Biochemist: The target is cytochrome C from Alphaproteobacteria: MVGIALGAAALAGGWIWLRAKSSGIDYTDSAQVAQGKALYLTHCASCHGEQLQGEPDWQTRKPTGELPAPPHDSSGHTWHHPEQQLFAIIKHGMARFAPPGYKTAMPSFVGVMTDAEIRSVLAYIESTWPPEIHQRRAALDKR

The starting antibody Fv, numbered sequentially along each chain, is: VH: EVQLVESGGGLVQPGGSLRLSCAASEITFDIFGMRWVRQAPGKGLEWVSDIDYGGDTYYADSVKGRFSISRDNSKNTMYLQMSDLRAEDTAVYYCAREPFVGFGGMDVWGQGTTVTVSS VL: DIQMTQSPASLSASVGDRVTISCQASQDIYNDLNWYQHKPGRAPKLLIFDAAILQTGVPSRFSGSGSGTHFTLTISSLQPEDIATYYCLQDFDPPVTFGGGTKVEIK

This is the structural model for those sequences.
Amino acid sequence: MVGIALGAAALAGGWIWLRAKSSGIDYTDSAQVAQGKALYLTHCASCHGEQLQGEPDWQTRKPTGELPAPPHDSSGHTWHHPEQQLFAIIKHGMARFAPPGYKTAMPSFVGVMTDAEIRSVLAYIESTWPPEIHQRRAALDKR
Amino acid sequence: EVQLVESGGGLVQPGGSLRLSCAASEITFDIFGMRWVRQAPGKGLEWVSDIDYGGDTYYADSVKGRFSISRDNSKNTMYLQMSDLRAEDTAVYYCAREPFVGFGGMDVWGQGTTVTVSS
Amino acid sequence: DIQMTQSPASLSASVGDRVTISCQASQDIYNDLNWYQHKPGRAPKLLIFDAAILQTGVPSRFSGSGSGTHFTLTISSLQPEDIATYYCLQDFDPPVTFGGGTKVEIK
């Protein structure tokens, strides 16, 4: 029984690790996470907060029509979305993917961060999420 | 502007089959999931099936084994193949786009197609 | 499966009244709760996503609140065009589940 339990845990852990390796985003890689934290503080924190808390009243549109910067922790909605979508939003900006007329202050980071740097930012953000969010996201990515 | 148009509804006998289509006017169809939601006469909305951007499929227990969702990204079209139809499958069937970051929820819906299962 | 209990099943109110609709989840769904308006013969319409974010084009008299297991949709001043059935939906964990709906009518 112990061998079966260890084998099941290893398979689940291996599957999560293989998915992280295939995307190039690994929230358990301390070096990638450390790089991501530095990049987050440089490029993201001025809007999303040094503690990933977002702007005040982030769920209420500004008079100019855009939403404030959402939290990137579990109180926000970043974790609702697949990694591929999050990467594309950071790289290309929100407007590419939004309906016509959608207003956003989130810029494109093409030419500002490399693909590897964007992946490191995502690894850092993901490293702050509780285990049940990771479990939900594993089901989303599997879907 | 994104639009979804369902087709393929109609009258069918119990035990019969029907295929619904949902055509999208969205160039980025392949990065969204798609859903079927139905409403039986006098009832609320009920989730039927999902297909995600990677092609993985999910079904409500009430239709599992009888319905098959699929997508053809080259045609911007989602399908629902319905088999072994029952009276309780009578409903308006809506297709909807799965939410994207910052837009949440099913933000685009079709107008629906009616399926009637009756002898 | 996550059960969504919506109340009341129906209500009747006067134009200008404040209307509140409740939705209870059987487990923590964080903020992964959306509200839909459905008028007969029309496509359903997204009103509120992620518990509290108003969808573009939806009148500001609509608002959402809550997190975890308890959520509310509020219409601050009911208008004749708000006659509809309102549904909550959780999208936290499959299967996706709707509440039973709340039919809103004008007295």
């Amino acid at each position: 029984m112990v061998g079966i339990a260890l084998g099941a845990a290893a398979l689940a852990g291996g599957w999560i690790w293989l998915r992280a390796k295939s995307s190039g985003i690994d929230y358990t890689d301390s070096a990638q996470v450390a790089q991501g934290k530095a990049l987050y503080l440089t490029h993201c924190a001025s809007c999303h907060g040094e503690q990933l808390q977002g702007e005040p009243d982030w769920q209420t549109r500004k008079p100019t029509g855009e939403l404030p910067a959402p939290p990137h922790d579990s109180s926000g909605h970043t974790w609702h979305h697949p990694e591929q979508q999050l990467f594309a939003i950071i790289k290309h900006g929100m407007a590419r993917f939004a309906p016509p007329g959608y207003k956003t202050a989130m810029p494109s980071f093409v030419g500002v961060m490399t693909d590897a740097e964007i992946r490191s930012v995502l690894a850092y953000i993901e490293s702050t999420w509780p285990p049940e969010i990771h479990q939900r996201r594993a089901a989303l990515d599997k879907r | 502007e994104v639009q979804l148009v369902e087709s393929g509804g109609g009258l069918v006998q119990p035990g019969g089959s029907l295929r619904l289509s949902c055509a999208a006017s969205e160039i980025t169809f392949d990065i969204f999931g798609m859903r079927w939601v139905r409403q039986a006469p006098g009832k609320g909305l009920e989730w039927v099936s999902d297909i995600d951007y990677g092609g993985d499929t999910y079904y409500a227990d009430s239709v599992k084994g009888r319905f098959s969702i699929s997508r053809d990204n080259s045609k911007n079209t989602m399908y629902l193949q319905m088999s072994d139809l029952r009276a309780e499958d009578t409903a308006v069937y809506y297709c909807a786009r799965e939410p994207f970051v910052g837009f949440g929820g099913m933000d685009v819906w079709g107008q629906g197609t009616t399926v009637t299962v009756s002898s | 499966d996550i059960q969504m209990t919506q109340s009341p099943a129906s209500l009747s109110a006067s134009v200008g009244d404040r209307v509140t609709i409740s939705c209870q989840a059987s487990q923590d769904i964080y903020n992964d709760l959306n509200w839909y308006q459905h008028k007969p013969g029309r496509a359903p319409k997204l009103l509120i996503f992620d518990a509290a974010i108003l969808q573009t084009g939806v009148p500001s008299r609509f608002s959402g609140s809550g997190s975890g297991t308890h959520f509310t949709l509020t219409i601050s001043s009911l208008q004749p065009e708000d006659i509809a059935t309102y549904y909550c939906l959780q999208d936290f964990d499959p299967p996706v589940t709707f509440g039973g709906g709340t039919k809103v009518e004008i007295k």

Structural biologist: All the structures and binding effects here are computed predictions that experiments would have to confirm.

Biochemist: What happens with D to E at position 52 of VH, together with F to W at position 49 of VL?

Structural biologist: That is a predicted loss. VH D52, in CDR-H2, only grazes target R143, and framework residue VL F49 only brushes target R61. Both replacements are larger, so crowding is possible, but this candidate has no reliable pose to show it. The starting design remains the parent.

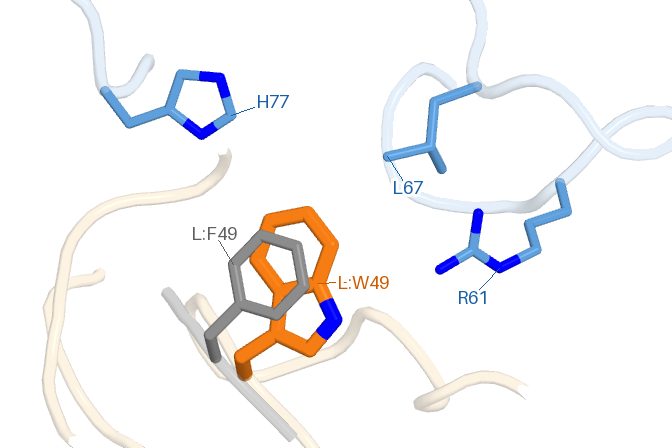
VL F to W at position 49, with the old side chain gray, the new one orange, and target R61, L67 and H77 blue. In every panel, a dashed line is a polar contact in that particular model; the text follows the consensus of the predictions, so the two can differ.

Biochemist: How about I to K at position 53 and F to W at position 92, both in VL?

Structural biologist: They are predicted to diminish binding sharply. In the parent, VL I53 in CDR-L2 rests against target W58, Q59 and L67, while VL F92 in CDR-L3 lies against target W79 and R136. Lysine may suit that largely greasy patch poorly, but the candidate's placement is too uncertain to say. Neither swap is kept.

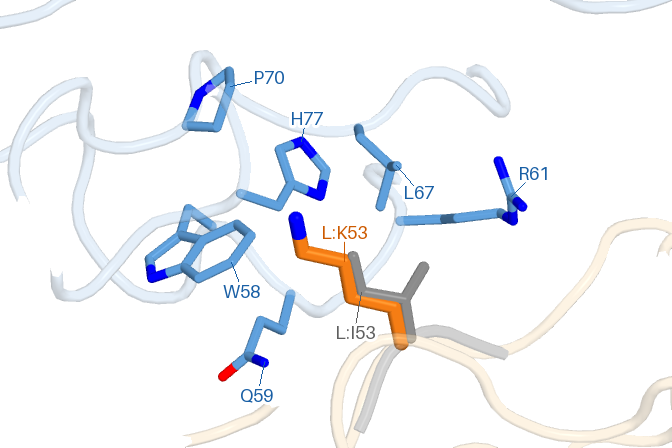
VL I to K at position 53, laid onto the parent's pose, near target W58, Q59 and L67.

Biochemist: And F to L at position 100 of VH, with N to T at position 31 of VL?

Structural biologist: The pair gives a predicted loss and is dropped. VH F100 in CDR-H3 sits against target Q85, I89 and F97. VL N31 in CDR-L1 hydrogen-bonds to target H80 and the backbone of target S75 and G76. Leucine offers less surface and threonine less reach, though without a trustworthy pose either explanation is a guess.

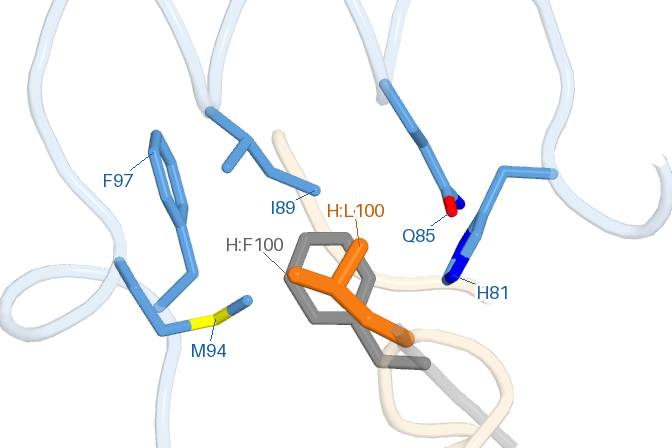
VH F to L at position 100, near target Q85, I89 and F97.

Biochemist: What about D to R at position 52 and P to G at position 99 in VH?

Structural biologist: This candidate is predicted to boost binding and becomes the parent. VH R52 skims target L140, where the aspartate skimmed target R143. VH G99 in CDR-H3 keeps proline's faint touch on target H81 and adds one on Q85, while VH Y58 comes away from target R143. Such light contacts don't explain the result. Reversing a charge near the target's tail or freeing the CDR-H3 backbone could each contribute.

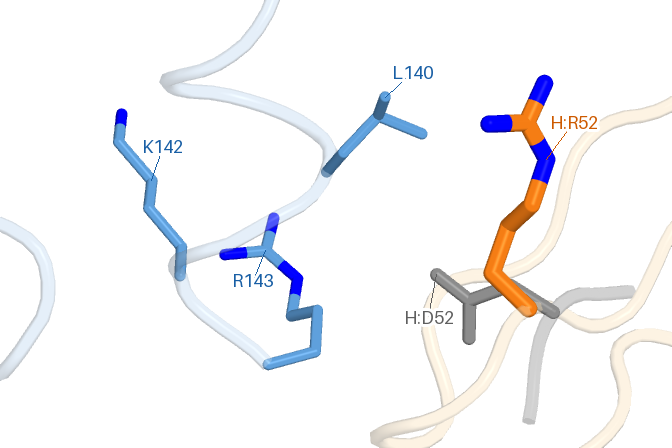
VH D to R at position 52, near target L140, K142 and R143.

Biochemist: Suppose VH takes Y to E at position 53, and VL takes N to H at position 31?

Structural biologist: Predicted binding is essentially unchanged, so the parent stays. VH E53 in CDR-H2 leans on target P82, giving up tyrosine's packing and hydrogen bond with target Q84. VL H31 loses the hydrogen bonds to target G76 and H80 and merely grazes Q59 and H77. New contacts elsewhere, including VH I31 on target Q84 and VH F32 on target F97, may compensate.

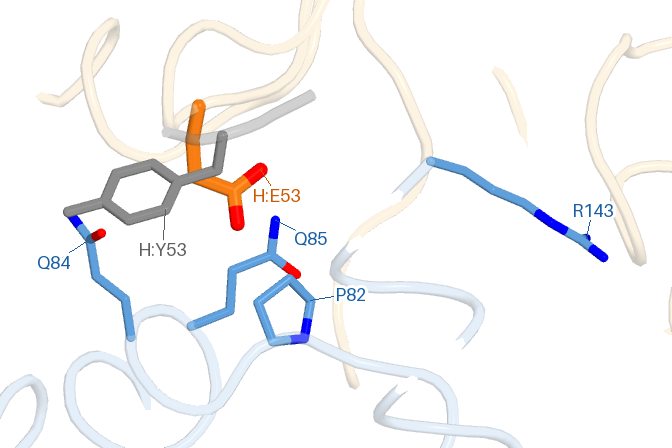
VH Y to E at position 53, near target P82, Q84 and Q85.

Biochemist: What comes of V to P at position 101 and F to N at position 103 in VH?

Structural biologist: A predicted gain, and both carry forward. Within CDR-H3, P101 retains valine's contact with target H81 and also reaches target I89. VH F103 covered target M94, F97, A98, P99 and Y102, whereas asparagine keeps only Y102. But VH F100 now leaves target Q85 and takes over M94, A98 and Y102. The smaller neighbor seems to make room for that ring, and proline may steady the loop.

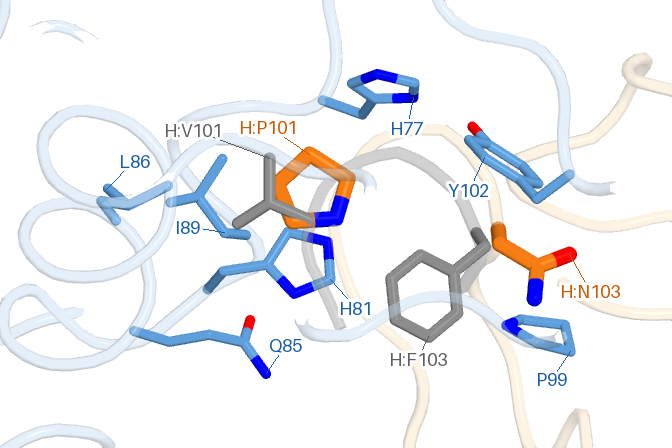
VH V to P at position 101 and F to N at position 103, near target H81, I89 and Y102.

Biochemist: What does N to F at position 103 of VH do by itself?

Structural biologist: It is predicted to diminish binding, so asparagine stays. VH F103 reclaims the patch from target M94 to Y102, and VH F100 retreats from M94, A98 and Y102 toward target Q85. A new salt bridge between VL D93 and target R143 doesn't make up for it. I infer that the rings compete for one hydrophobic site, which is better filled from VH position 100.

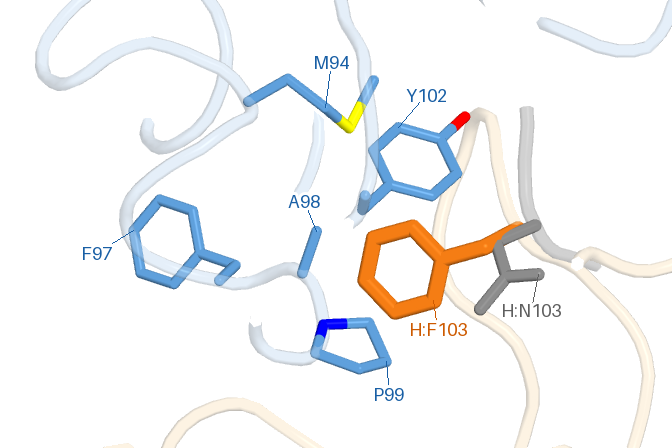
VH N to F at position 103, near target M94, F97, A98, P99 and Y102.

Biochemist: And VH N to F at position 103 combined with F to I at position 32 of the same chain?

Structural biologist: That comes out as a predicted loss, and we keep the parent. VH F32 in CDR-H1 lightly touches target Q85 and F97, while isoleucine makes no lasting contact. The pose shifts, and VH F103 again displaces VH F100. Since the swap at 103 is unfavorable alone, isoleucine's share is unclear.

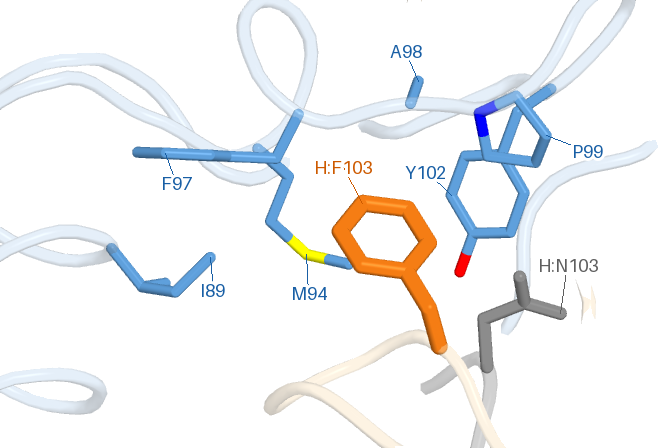
VH N to F at position 103, near target I89, M94, F97 and Y102.

Biochemist: What if VH N to F at position 103 comes with VH Y to F at position 58?

Structural biologist: The prediction is a loss here too, and both are set aside. Either ring at VH position 58, in CDR-H2, lies against target R143, so removing the hydroxyl changes little locally. VH F100 once more surrenders target M94, A98 and Y102 to VH F103, which is the likelier cause.

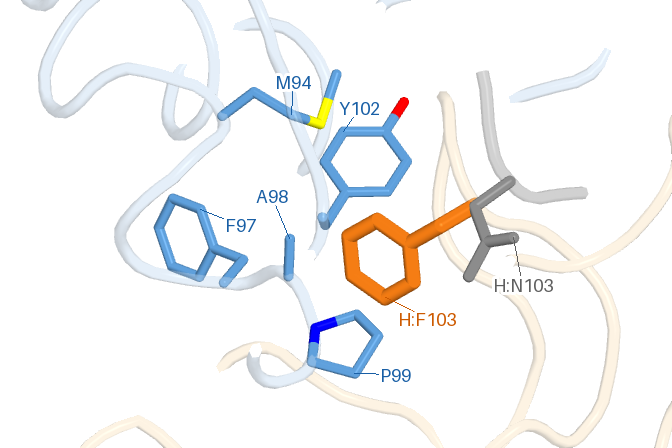
VH N to F at position 103, beside target M94, A98, P99 and Y102.

Biochemist: How does VH fare with Y to P at position 53 and Y to F at position 58?

Structural biologist: Together they yield a predicted gain, making this the new parent. VH P53 keeps tyrosine's contact with target P82 but releases Q84. VH F58 moves from target R143 to L140, a natural partner for a nonpolar ring. VH I31 also settles onto target Q85 and A88, although VH D56 approaches the like-charged target D141. A better-seated CDR-H2 is plausible, but neither swap can take sole credit.

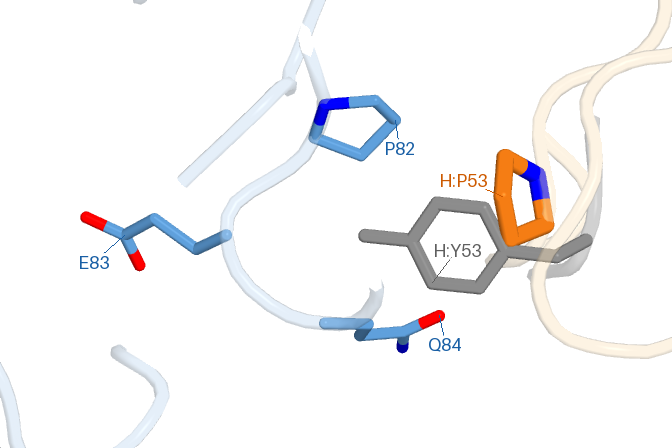
VH Y to P at position 53, near target P82, E83 and Q84.

Biochemist: What about G to Y at position 102 of VH, with D to M at position 32 of VL?

Structural biologist: That brings a large predicted loss, and the candidate is discarded. VH G102 in CDR-H3 makes backbone hydrogen bonds to target H77 and Y102; the tyrosine loses them and presses on target H81. In CDR-L1, VL M32 trades aspartate's salt bridge with target R136 for packing against target W79, H80 and R136. This pair alone can't tell us which change matters.

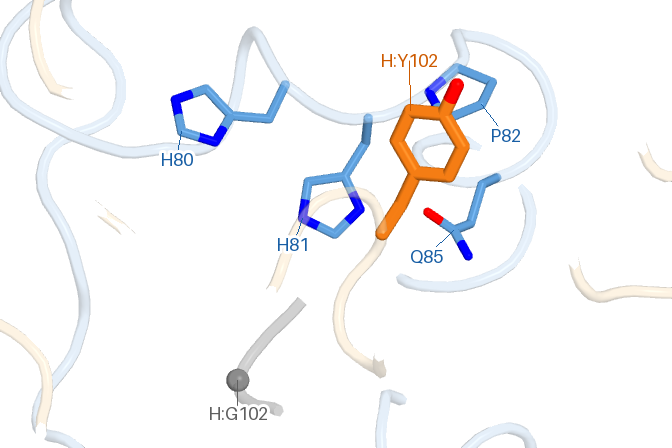
VH G to Y at position 102, with the parent laid onto the new pose, near target H80, H81 and P82.

Biochemist: And VH G to Y at position 102 alone?

Structural biologist: It is predicted to diminish binding greatly, so glycine stays. This time the ring lies against target L67 and P70, with a backbone hydrogen bond to target H81. Glycine's bonds to target H77 and Y102 are again gone, and VH F58 leaves target L140. Glycine probably lets the loop approach more closely than a bulky residue can.

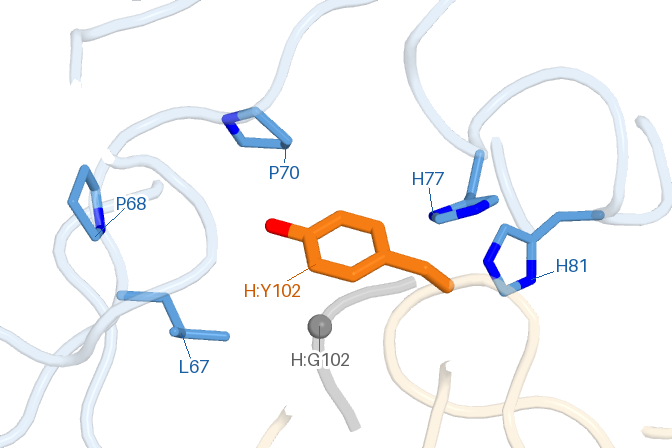
VH G to Y at position 102, with the parent laid onto the new pose, near target L67, P70, H77 and H81.

Biochemist: And VL D to M at position 32 alone?

Structural biologist: This swap is predicted to boost binding and joins the parent. Methionine keeps the contact with target H80, adds target W79, and lies along target R136 in place of the salt bridge. A flexible nonpolar chain may suit this aromatic surface better than a carboxylate, which is costly to strip of water. In the earlier pair, the tyrosine apparently masked this benefit.

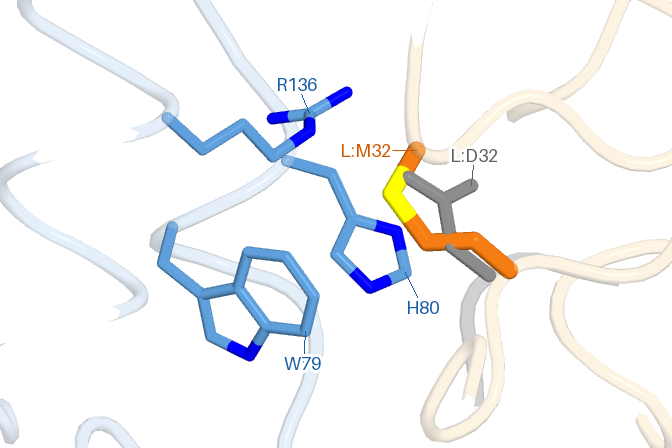
VL D to M at position 32, near target W79, H80 and R136.

Biochemist: What does D to S at position 91 of VL do?

Structural biologist: It causes a large predicted loss and isn't retained. VL D91 in CDR-L3 hydrogen-bonds through its backbone to target R136, which serine hardly touches. Farther away, VH R52 loses the salt bridge it makes with target D141 in the parent, and VH P53 leaves target P82. Serine has the same backbone atoms, so the effect is presumably indirect, with aspartate helping to hold the loop in position.

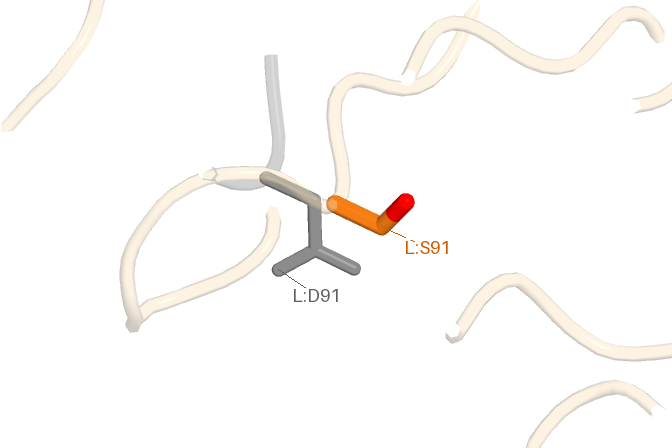
VL D to S at position 91, with no target residue close enough to be drawn.

Biochemist: How about G to T at position 54 of VH and L to S at position 54 of VL?

Structural biologist: The predicted effect is neutral, and the parent stands. VH G54 in CDR-H2 only brushes target Q84 and R143, while threonine touches and hydrogen-bonds to target D141. In CDR-L2, serine preserves leucine's backbone hydrogen bond to target R61. The added contacts bring no net benefit, perhaps because bonds at an exposed edge compete with water.

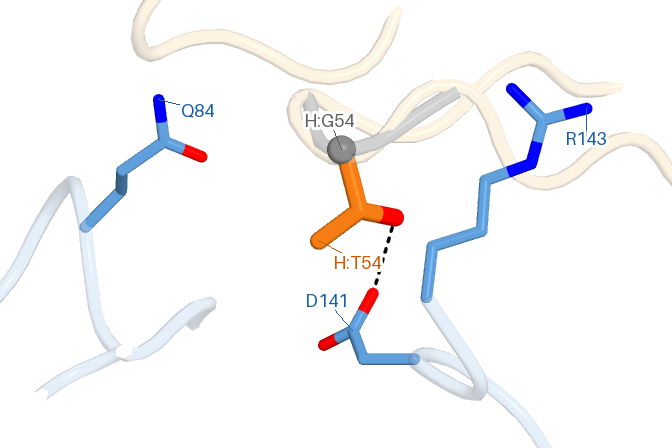
VH G to T at position 54, near target Q84, D141 and R143.

Biochemist: And Y to N at position 30 of VL?

Structural biologist: Asparagine is predicted to diminish binding, so tyrosine is kept. VL Y30 in CDR-L1 lies against target W79 and E132 and hydrogen-bonds to E132. The replacement manages only a backbone hydrogen bond to target H77, and the VH salt bridges to target D141 and R143 also disappear. Tyrosine's broad ring and polar tip seem well matched to this mixed surface.

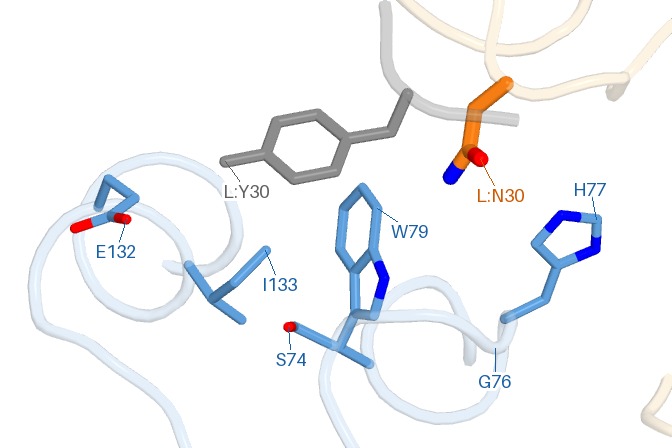
VL Y to N at position 30, near target H77, W79 and E132.

Biochemist: What about I to L at position 31 of VH, with F to W at position 92 of VL?

Structural biologist: Predicted binding holds about level, and neither is adopted. In CDR-H1, leucine keeps the contact with target F97 and the backbone hydrogen bond to target Q85, but trades packing on Q85 and A88 for Q84. VL W92 preserves phenylalanine's contacts with target W79 and R136 and extends to E132 and I133. Tryptophan appears tolerable here, which casts suspicion on VL K53 in their earlier pairing, though the parent has since changed.

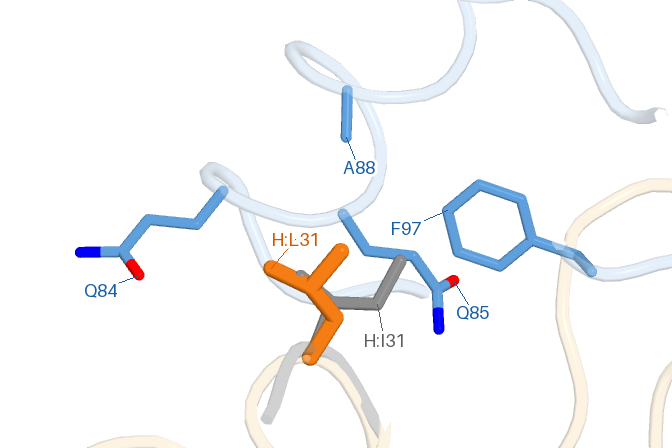
VH I to L at position 31, near target Q84, Q85, A88 and F97.

Biochemist: Which design is best overall?

Structural biologist: The current parent, a large predicted gain over the start, with a confidently modelled interface. It carries VH R52, P53, F58, G99, P101 and N103, plus VL M32: VH: EVQLVESGGGLVQPGGSLRLSCAASEITFDIFGMRWVRQAPGKGLEWVSDIRPGGDTFYADSVKGRFSISRDNSKNTMYLQMSDLRAEDTAVYYCAREGFPGNGGMDVWGQGTTVTVSS VL: DIQMTQSPASLSASVGDRVTISCQASQDIYNMLNWYQHKPGRAPKLLIFDAAILQTGVPSRFSGSGSGTHFTLTISSLQPEDIATYYCLQDFDPPVTFGGGTKVEIK

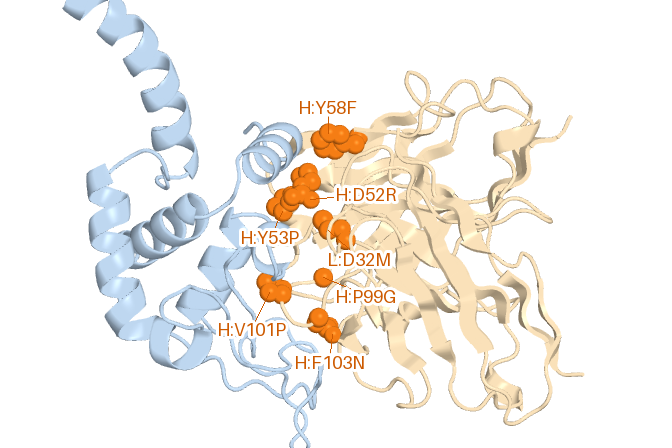
The whole final complex, with the target pale blue, the binder pale orange, and side chains that differ from the start as orange spheres.

Biochemist: So what does this target want from a binder?

Structural biologist: The predictions favor an aromatic ring at VH position 100, filling the patch around target I89, M94, F97, A98 and Y102. It works best with compact neighbors: glycine at VH 102 and asparagine at VH 103, alongside VH G99 and P101 near target H81.

Around target W79, H80 and R136, they favor tyrosine at VL 30, methionine at VL 32, aspartate at VL 91 and an aromatic at VL 92. Nonpolar VL I53 covers target W58 and L67, while VH R52 and F58 meet target D141 and L140, though those residues are only assessed in pairs.

They argue against tyrosine at VH 102, a competing ring at VH 103, asparagine at VL 30, serine at VL 91 and, less certainly, lysine at VL 53. An extra contact or salt bridge doesn't guarantee a predicted gain, especially when it displaces a well-placed neighbor.